The target was a DUF4926 domain-containing protein from Cytophagales.

Target sequence: MNEFDLVVLQDDIADGRLKSGDVGTILTVYNEGQAFEVEFVTLTGEAIAIETLLAHQIRPVRSSEVLAVRDMTLQE

Starting minibinder sequence: SPQEMARRYPRMLPKLETLAVRFFNNFIALGYSREEFKDTAIEKMRDYINRRAAGFSPEIIQEFYDYAEKQAEKVAQ

The predicted pose of the binder on its target:
């Protein structure tokens, strides 16, 4: 996994804003691929979060996968 | 439009602040010296600016670069 690759979150993040299946972009690679800085944005490009994630918390997108929508405002 | 540019400009600055803090915490934890951190972080933030702020004028891009450098220096103190 390289800088600016798309990745899929494999676990919910503890604050509950990001869920398994959310797509992010790698901004940098730490320690030869042991960890990553990942940005999550809305489909209109607004930043949701920048998270430091371990390699097992993400995976590369697959060529058979398409984007699906999740509405983050459903908490109310 | 000028209004869209002004709105997009403020949104970039908080992202650069966040990146500087995240890069500091992680690169220092990996054993980078403060100087190695600053050089690496500035490079990574410039890459981020180039990717996310494509289409801004060169003058605005330079302001983002200058701000990124300031943030890297600030967190490294």
């Amino acid at each position: 996994m390289n800088e600016f690759d798309l990745v899929v979150l494999q676990d919910d993040i503890a604050d509950g804003r990001l869920k398994s299946g959310d797509v992010g972009t790698i901004l940098t690679v730490y320690n030869e691929g042991q960890a990553f800085e990942v940005e999550f944005v809305t489909l209109t490009g607004e930043a949701i979060a920048i998270e430091t994630l371990l390699a097992h918390q993400i995976r590369p997108v697959r060529s058979s996968e398409v984007l699906a929508v999740r509405d983050m405002t459903l908490q109310e | 439009s000028p209004q869209e540019m002004a709105r997009r400009y403020p949104r970039m600055l908080p992202k650069l602040e966040t990146l500087a803090v995240r890069f500091f915490n992680n690169f220092i934890a990996l054993g980078y010296s403060r100087e190695e951190f600053k050089d690496t972080a500035i490079e990574k933030m410039r890459d981020y600016i180039n990717r996310r702020a494509a289409g801004f004028s060169p003058e605005i891009i330079q302001e983002f670069y200058d701000y990124a450098e300031k943030q890297a220096e600030k967190v490294a103190q």

Every structure and binding outcome described here was predicted by computation rather than measured.

The predicted verdict on the binder substitutions Arg11Phe/Phe23Pro was greatly reduced binding relative to the starting design. Arg11 had formed a salt bridge with target Glu46, and Phe23 had rested against target Thr28 and Glu37. The candidate could not be placed reliably on the target. Proline probably disrupted the first helix, although the lost charge may also have mattered.

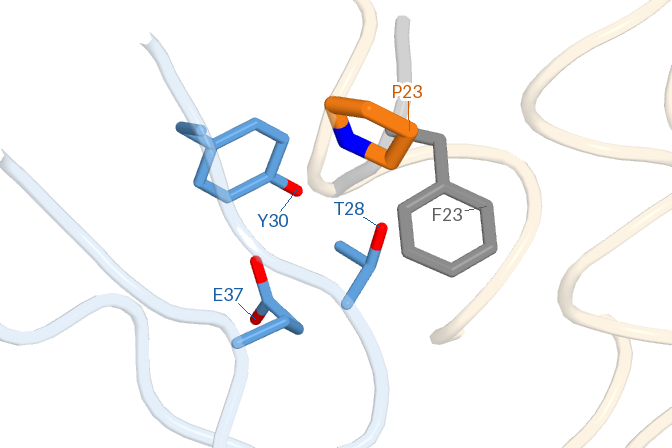
Phe23Pro is overlaid on the earlier pose, with the old side chain gray, the new one orange, and target Thr28, Tyr30 and Glu37 blue. Each close-up shows one of several predicted models, with close polar atoms joined by dashes; the discussion ignores those that don't recur across predictions.

Phe23Val/Arg52Met was expected to weaken the complex severely, and no dependable binding mode emerged. Valine offers less surface than the ring that had covered target Thr28 and Glu37, while methionine cannot reproduce the salt bridge from Arg52 to target Glu39. Either loss could have been responsible.

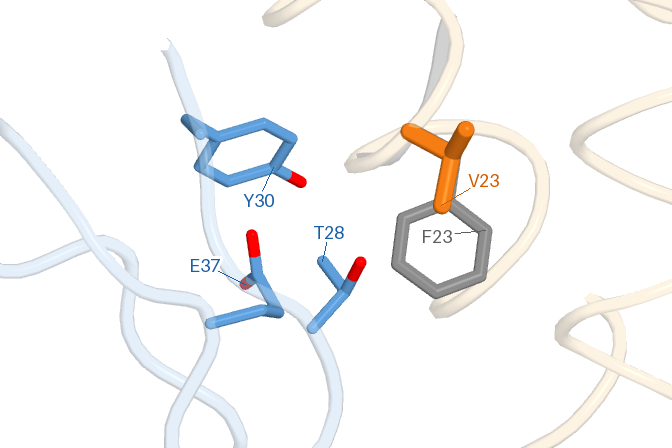
Phe23Val is overlaid on the earlier pose beside target Thr28, Tyr30 and Glu37.

The binder bearing Leu19Phe/Leu30His was predicted to engage the target far less tightly than the incumbent, still the starting design. Leu19 had contacted target Ile50, and Leu30 had lain against target Tyr30 and Asn31. The candidate's placement was uncertain, so a poor fit of the bulkier phenylalanine or the more polar histidine could only be inferred.

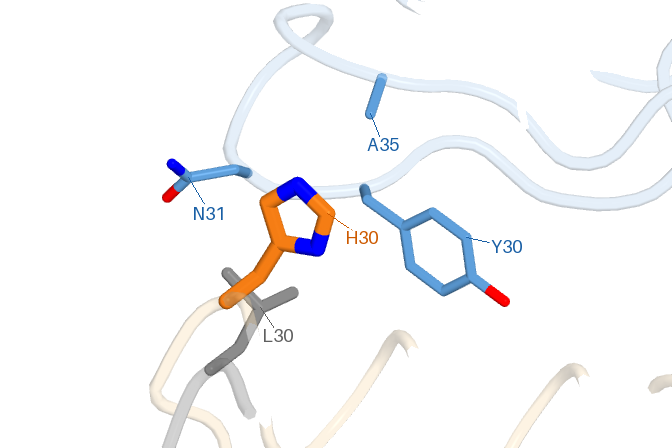
Leu30His is shown with target Tyr30, Asn31 and Ala35.

When Arg22Trp/Phe23Leu was introduced, modelled binding fell sharply, leaving no well-defined complex. Arg22 had formed salt bridges with target Glu37 and Glu51 and a hydrogen bond to the backbone of target Ile50. A neutral, rigid tryptophan presumably suited this acidic patch poorly, but its effect could not be separated from the loss of the neighboring Phe23 ring.

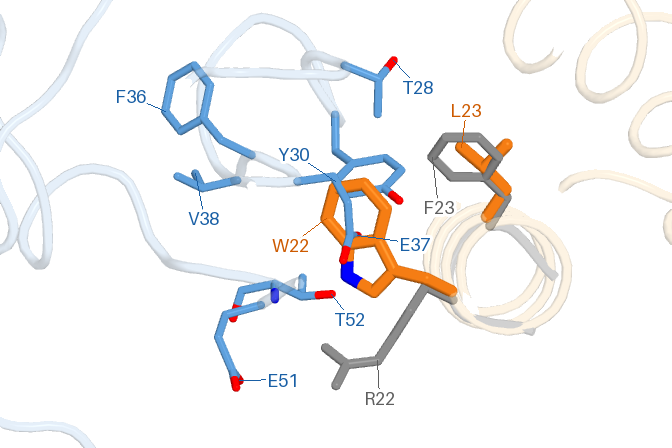
Arg22Trp/Phe23Leu is overlaid on the earlier pose near target Thr28, Tyr30, Glu37, Glu51 and Thr52.

Predicted binding after Asp47Lys was improved, and this candidate became the incumbent. In the binder's second helix, Asp47 had touched target Phe4 while holding a negative charge close to target Glu3. Lysine kept the Phe4 contact and formed a salt bridge with Glu3, although binder Arg11 stopped packing against target Glu46. Relief of charge repulsion was a likely source of the gain, with a possible contribution from the new ion pair.

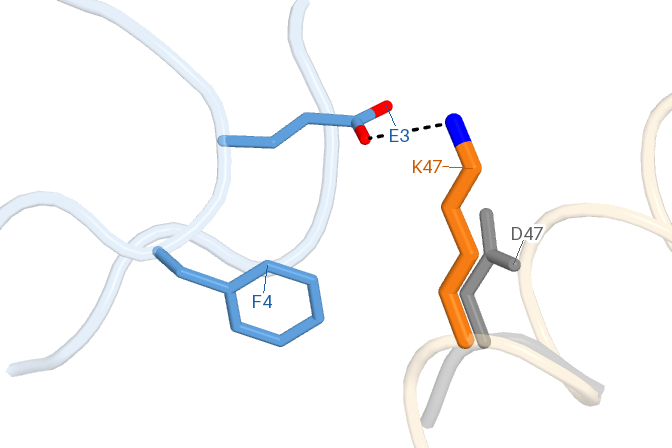
Asp47Lys is shown with target Glu3 and Phe4.

The Lys47Arg/Arg51Val variant's affinity was estimated to be lower than that of the incumbent, and it was set aside. Arg47 preserved the salt bridge to target Glu3, both positions still touched target Phe4, and binder Arg11 regained its packing against target Glu46. These contacts did not explain the decline.

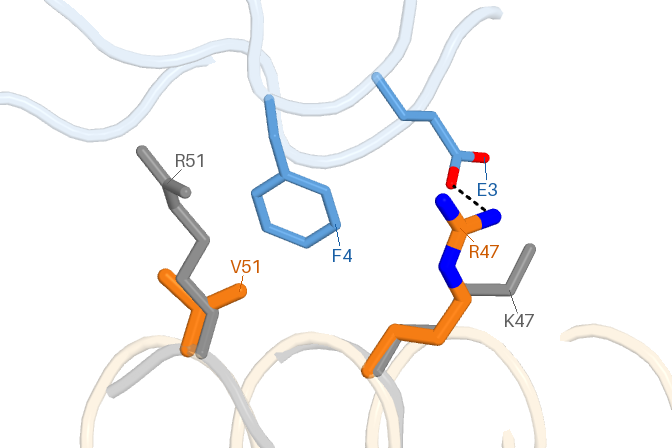
Lys47Arg/Arg51Val is shown with target Glu3 and Phe4.

The computed verdict on Arg11Gln/Lys15Thr was improved binding, and both first-helix substitutions were carried forward. Gln11 gave up the salt bridge to target Glu46, instead lying against Glu46 and Ala47 of that loop and hydrogen bonding to the Ala47 backbone. Lys15 had contacted target Ala47, whereas Thr15 only grazed target Glu39 and Ile50. Binder Arg52 also gained a hydrogen bond to the backbone of target Gly45. A neutral amide may have suited the loop's backbone better than a long cation did, but neither substitution was tested alone.

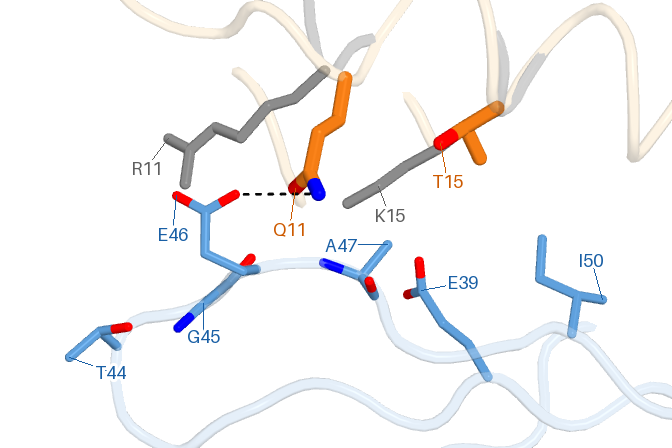
Arg11Gln/Lys15Thr is shown with target Glu39, Gly45, Glu46, Ala47 and Ile50.

Leu19Tyr was expected to weaken the complex greatly. In the incumbent, Leu19 nestled against target Leu27 and Ile50, two aliphatic strand residues. No reliable pose was obtained with tyrosine, suggesting that this hydrophobic site could not accommodate a large ring. That reading was consistent with the earlier candidate containing Leu19Phe.

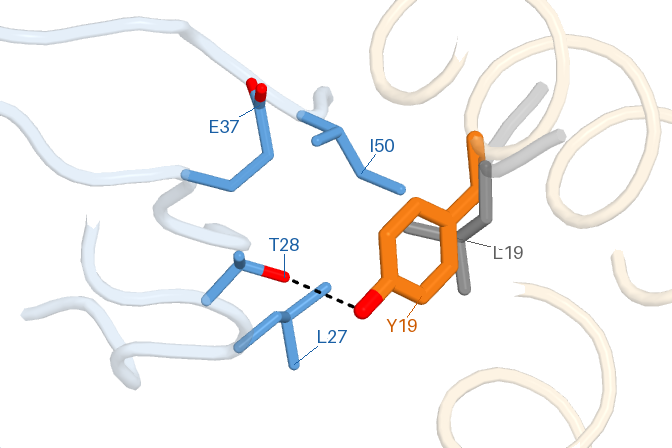
Leu19Tyr is shown with target Leu27, Thr28, Glu37 and Ile50.

The binder bearing Thr18Glu/Arg51Val was predicted to engage the target more tightly than the incumbent, and replaced it. Thr18 had made no persistent contact, whereas the longer Glu18 reached target Ile50. Val51 maintained the packing against target Phe4. Binder Arg22 gained contact with the target's Ile50 and a hydrogen bond to its Thr52, while binder Arg52 lost its bond to target Gly45. Because Arg51Val had also appeared in a less favorable candidate, the added contacts around Ile50 offered a plausible explanation, though the two substitutions were not separated.

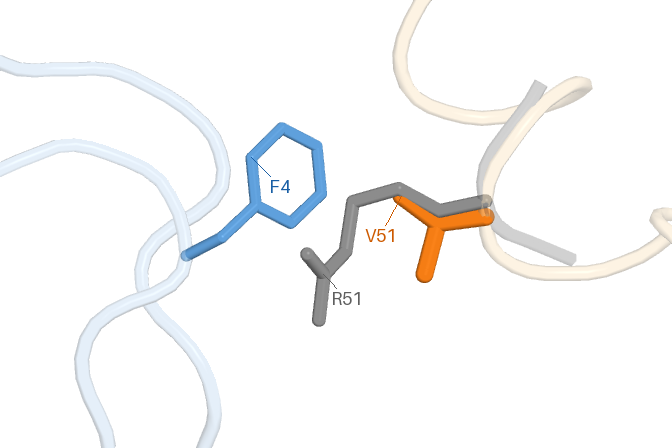
Arg51Val is shown with target Phe4.

When Phe37Ala/Lys47Ser was introduced, modelled binding improved, and both substitutions were retained. Binder position 37, in the second helix, had no lasting target contact before or after. Ser47 still touched target Phe4 but gave up the salt bridge to target Glu3, and binder Lys44 lost its hydrogen bond to target Thr28. The contacts did not account for the gain. They did suggest that avoiding a negative charge at position 47 mattered more than supplying a positive one.

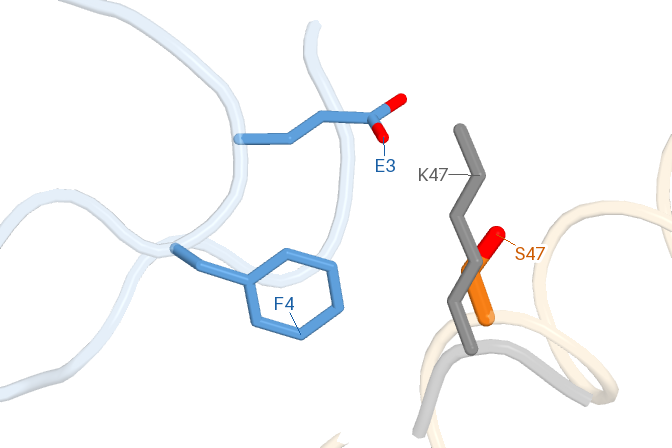
Lys47Ser is shown with target Glu3 and Phe4.

Predicted binding after Met5Gln was essentially unchanged, so the incumbent kept methionine. Neither side chain, near the start of the first helix, engaged the target consistently, which probably explained why the change in polarity was tolerated.

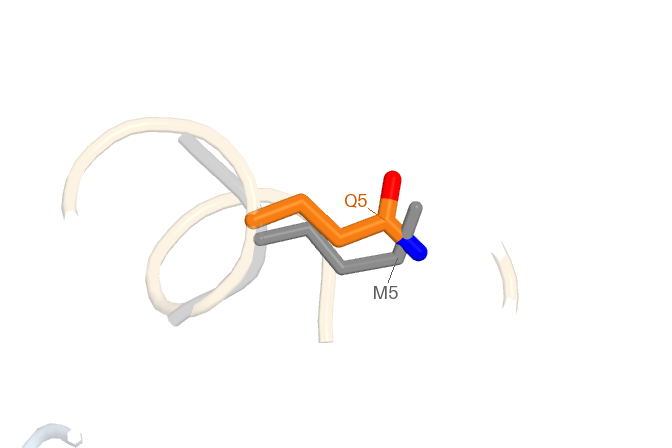
Met5Gln is shown with no target residue near enough to be drawn.

The Arg7Glu/Arg22Glu variant's affinity was estimated to be far below that of the incumbent. Arg7 had rested on target Thr44. Arg22 had packed against target Glu37 and Ile50, forming a salt bridge to the former and hydrogen bonds to the latter's backbone and to target Thr52. The candidate had no trustworthy pose. Repulsion between binder Glu22 and target Glu37 was a likely cause, although the charge reversal at position 7 may have added to it.

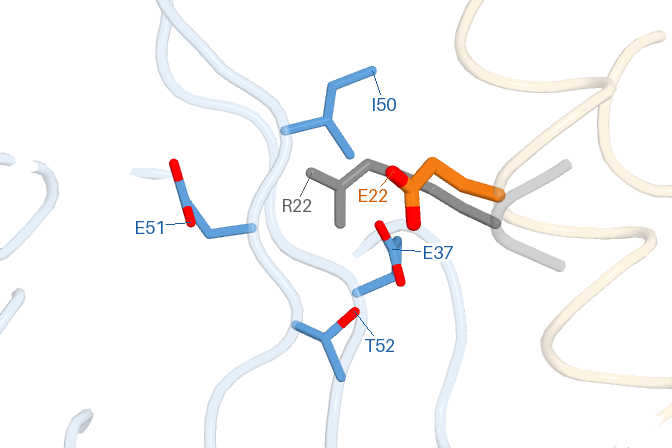
Arg22Glu is shown with target Glu37, Ile50, Glu51 and Thr52.

The predicted verdict on Arg22Leu was reduced binding. Leucine preserved the packing against target Glu37 and Ile50 but formed neither the salt bridge nor the hydrogen bonds. This single substitution indicated that nonpolar contact could not fully replace the charged, hydrogen-bonding tip of arginine.

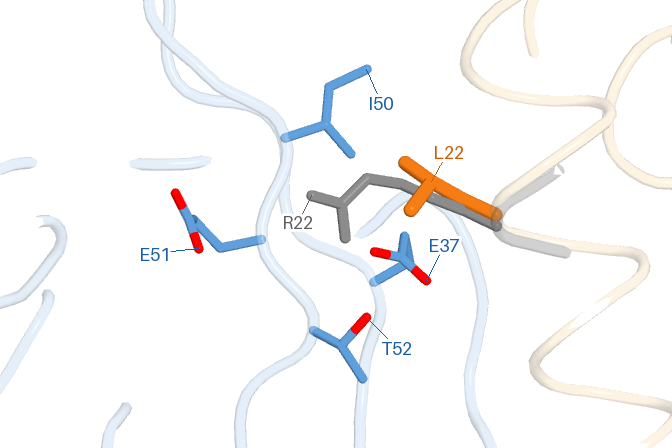
Arg22Leu is shown with target Glu37, Ile50, Glu51 and Thr52.

Gln11Ser was expected to leave the strength of the complex about the same, and was not adopted. The shorter serine only brushed target Ala47, losing glutamine's backbone hydrogen bond and its contact with target Glu46. Those interactions therefore seemed dispensable, which cautioned against crediting them for the earlier gain from Arg11Gln/Lys15Thr.

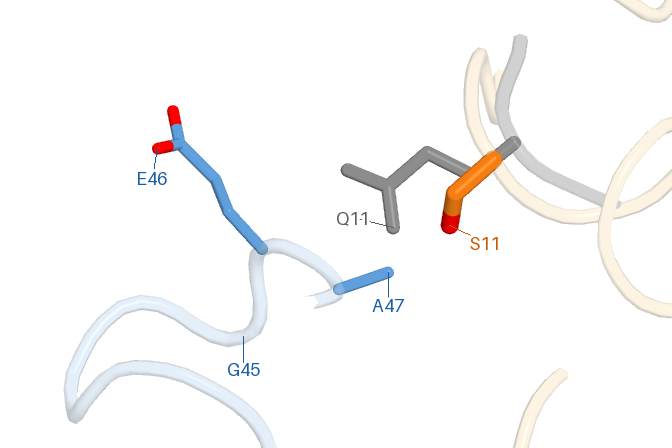
Gln11Ser is shown with target Gly45, Glu46 and Ala47.

The binder bearing Glu18Lys/Leu19Val was predicted to engage the target much less tightly than the incumbent. Both new residues still touched target Ile50, but the shorter Val19 no longer reached target Leu27. Binder Arg22 also lost its packing against target Ile50 and its hydrogen bond to target Thr52. Valine may have underfilled the hydrophobic site, and a positive charge one helical turn from Arg22 may have displaced that side chain.

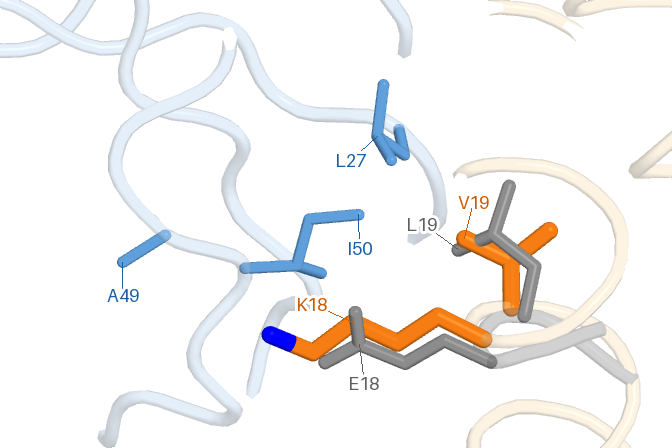
Glu18Lys/Leu19Val is shown with target Leu27, Ala49 and Ile50.

When Glu18Tyr/Arg52Lys was introduced, modelled binding was greatly weakened. Tyr18 stayed against target Ile50, and Lys52 kept the salt bridge to target Glu39 but lacked arginine's hydrogen bond to target Thr25. Binder Arg22 lost both its packing and its backbone hydrogen bond with target Ile50. Both candidates that replaced Glu18 thus disturbed Arg22, suggesting that the glutamate helped position it, although each carried a second substitution.

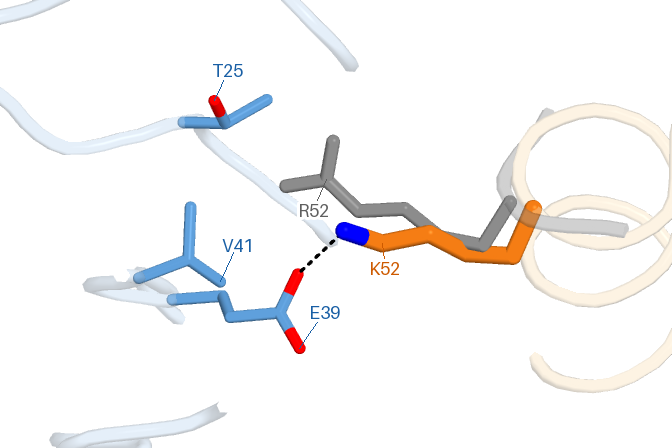
Arg52Lys is shown with target Thr25, Glu39 and Val41.

The best design overall carried Arg11Gln/Lys15Thr/Thr18Glu/Phe37Ala/Asp47Ser/Arg51Val. It was predicted to bind far better than the starting design, through a confidently modelled interface.

Final sequence: SPQEMARRYPQMLPTLEELAVRFFNNFIALGYSREEAKDTAIEKMRSYINVRAAGFSPEIIQEFYDYAEKQAEKVAQ

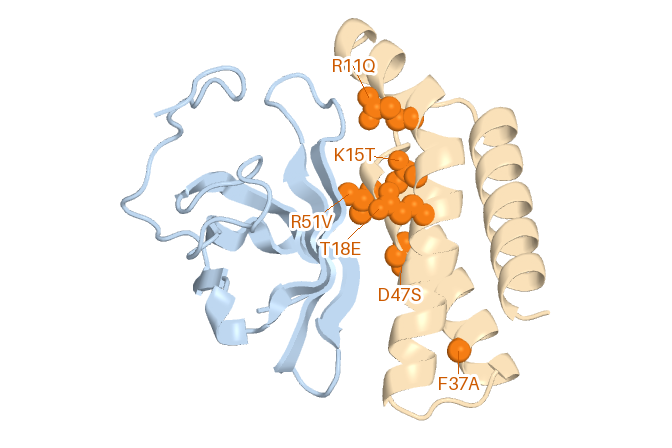
The final complex is shown with the target pale blue, the binder pale orange, and side chains that differ from the start as orange spheres.

Taken together, the predictions favored a binder that combined closely fitted hydrophobic packing with polar contacts to the target's strand glutamates. On the first helix, the clearest preferences were arginine at position 22, bonding to target Glu37, Thr52 and the Ile50 backbone, and a medium-sized aliphatic leucine at 19, against target Leu27 and Ile50. Paired substitutions gave less direct support for glutamate at 18, phenylalanine at 23 and, on the second helix, arginine at 52 facing target Glu39 and Thr25. Beside target Glu3 and Phe4, serine or lysine suited position 47, and valine sufficed at 51.

Binder Asn26, Phe27 and Leu30 around target Tyr30, Lys44 at target Glu3, and Tyr48 at target Leu27 and Glu39 also formed part of the modelled interface, but none was varied alone. Binder positions 5 and 11 tolerated neutral polar replacements. The predictions disfavored an acidic residue at 47, loss of arginine at 22 and tyrosine at 19, along with combinations that put phenylalanine or valine at 19, replaced Glu18 or Arg52, or put proline or a smaller aliphatic residue at 23.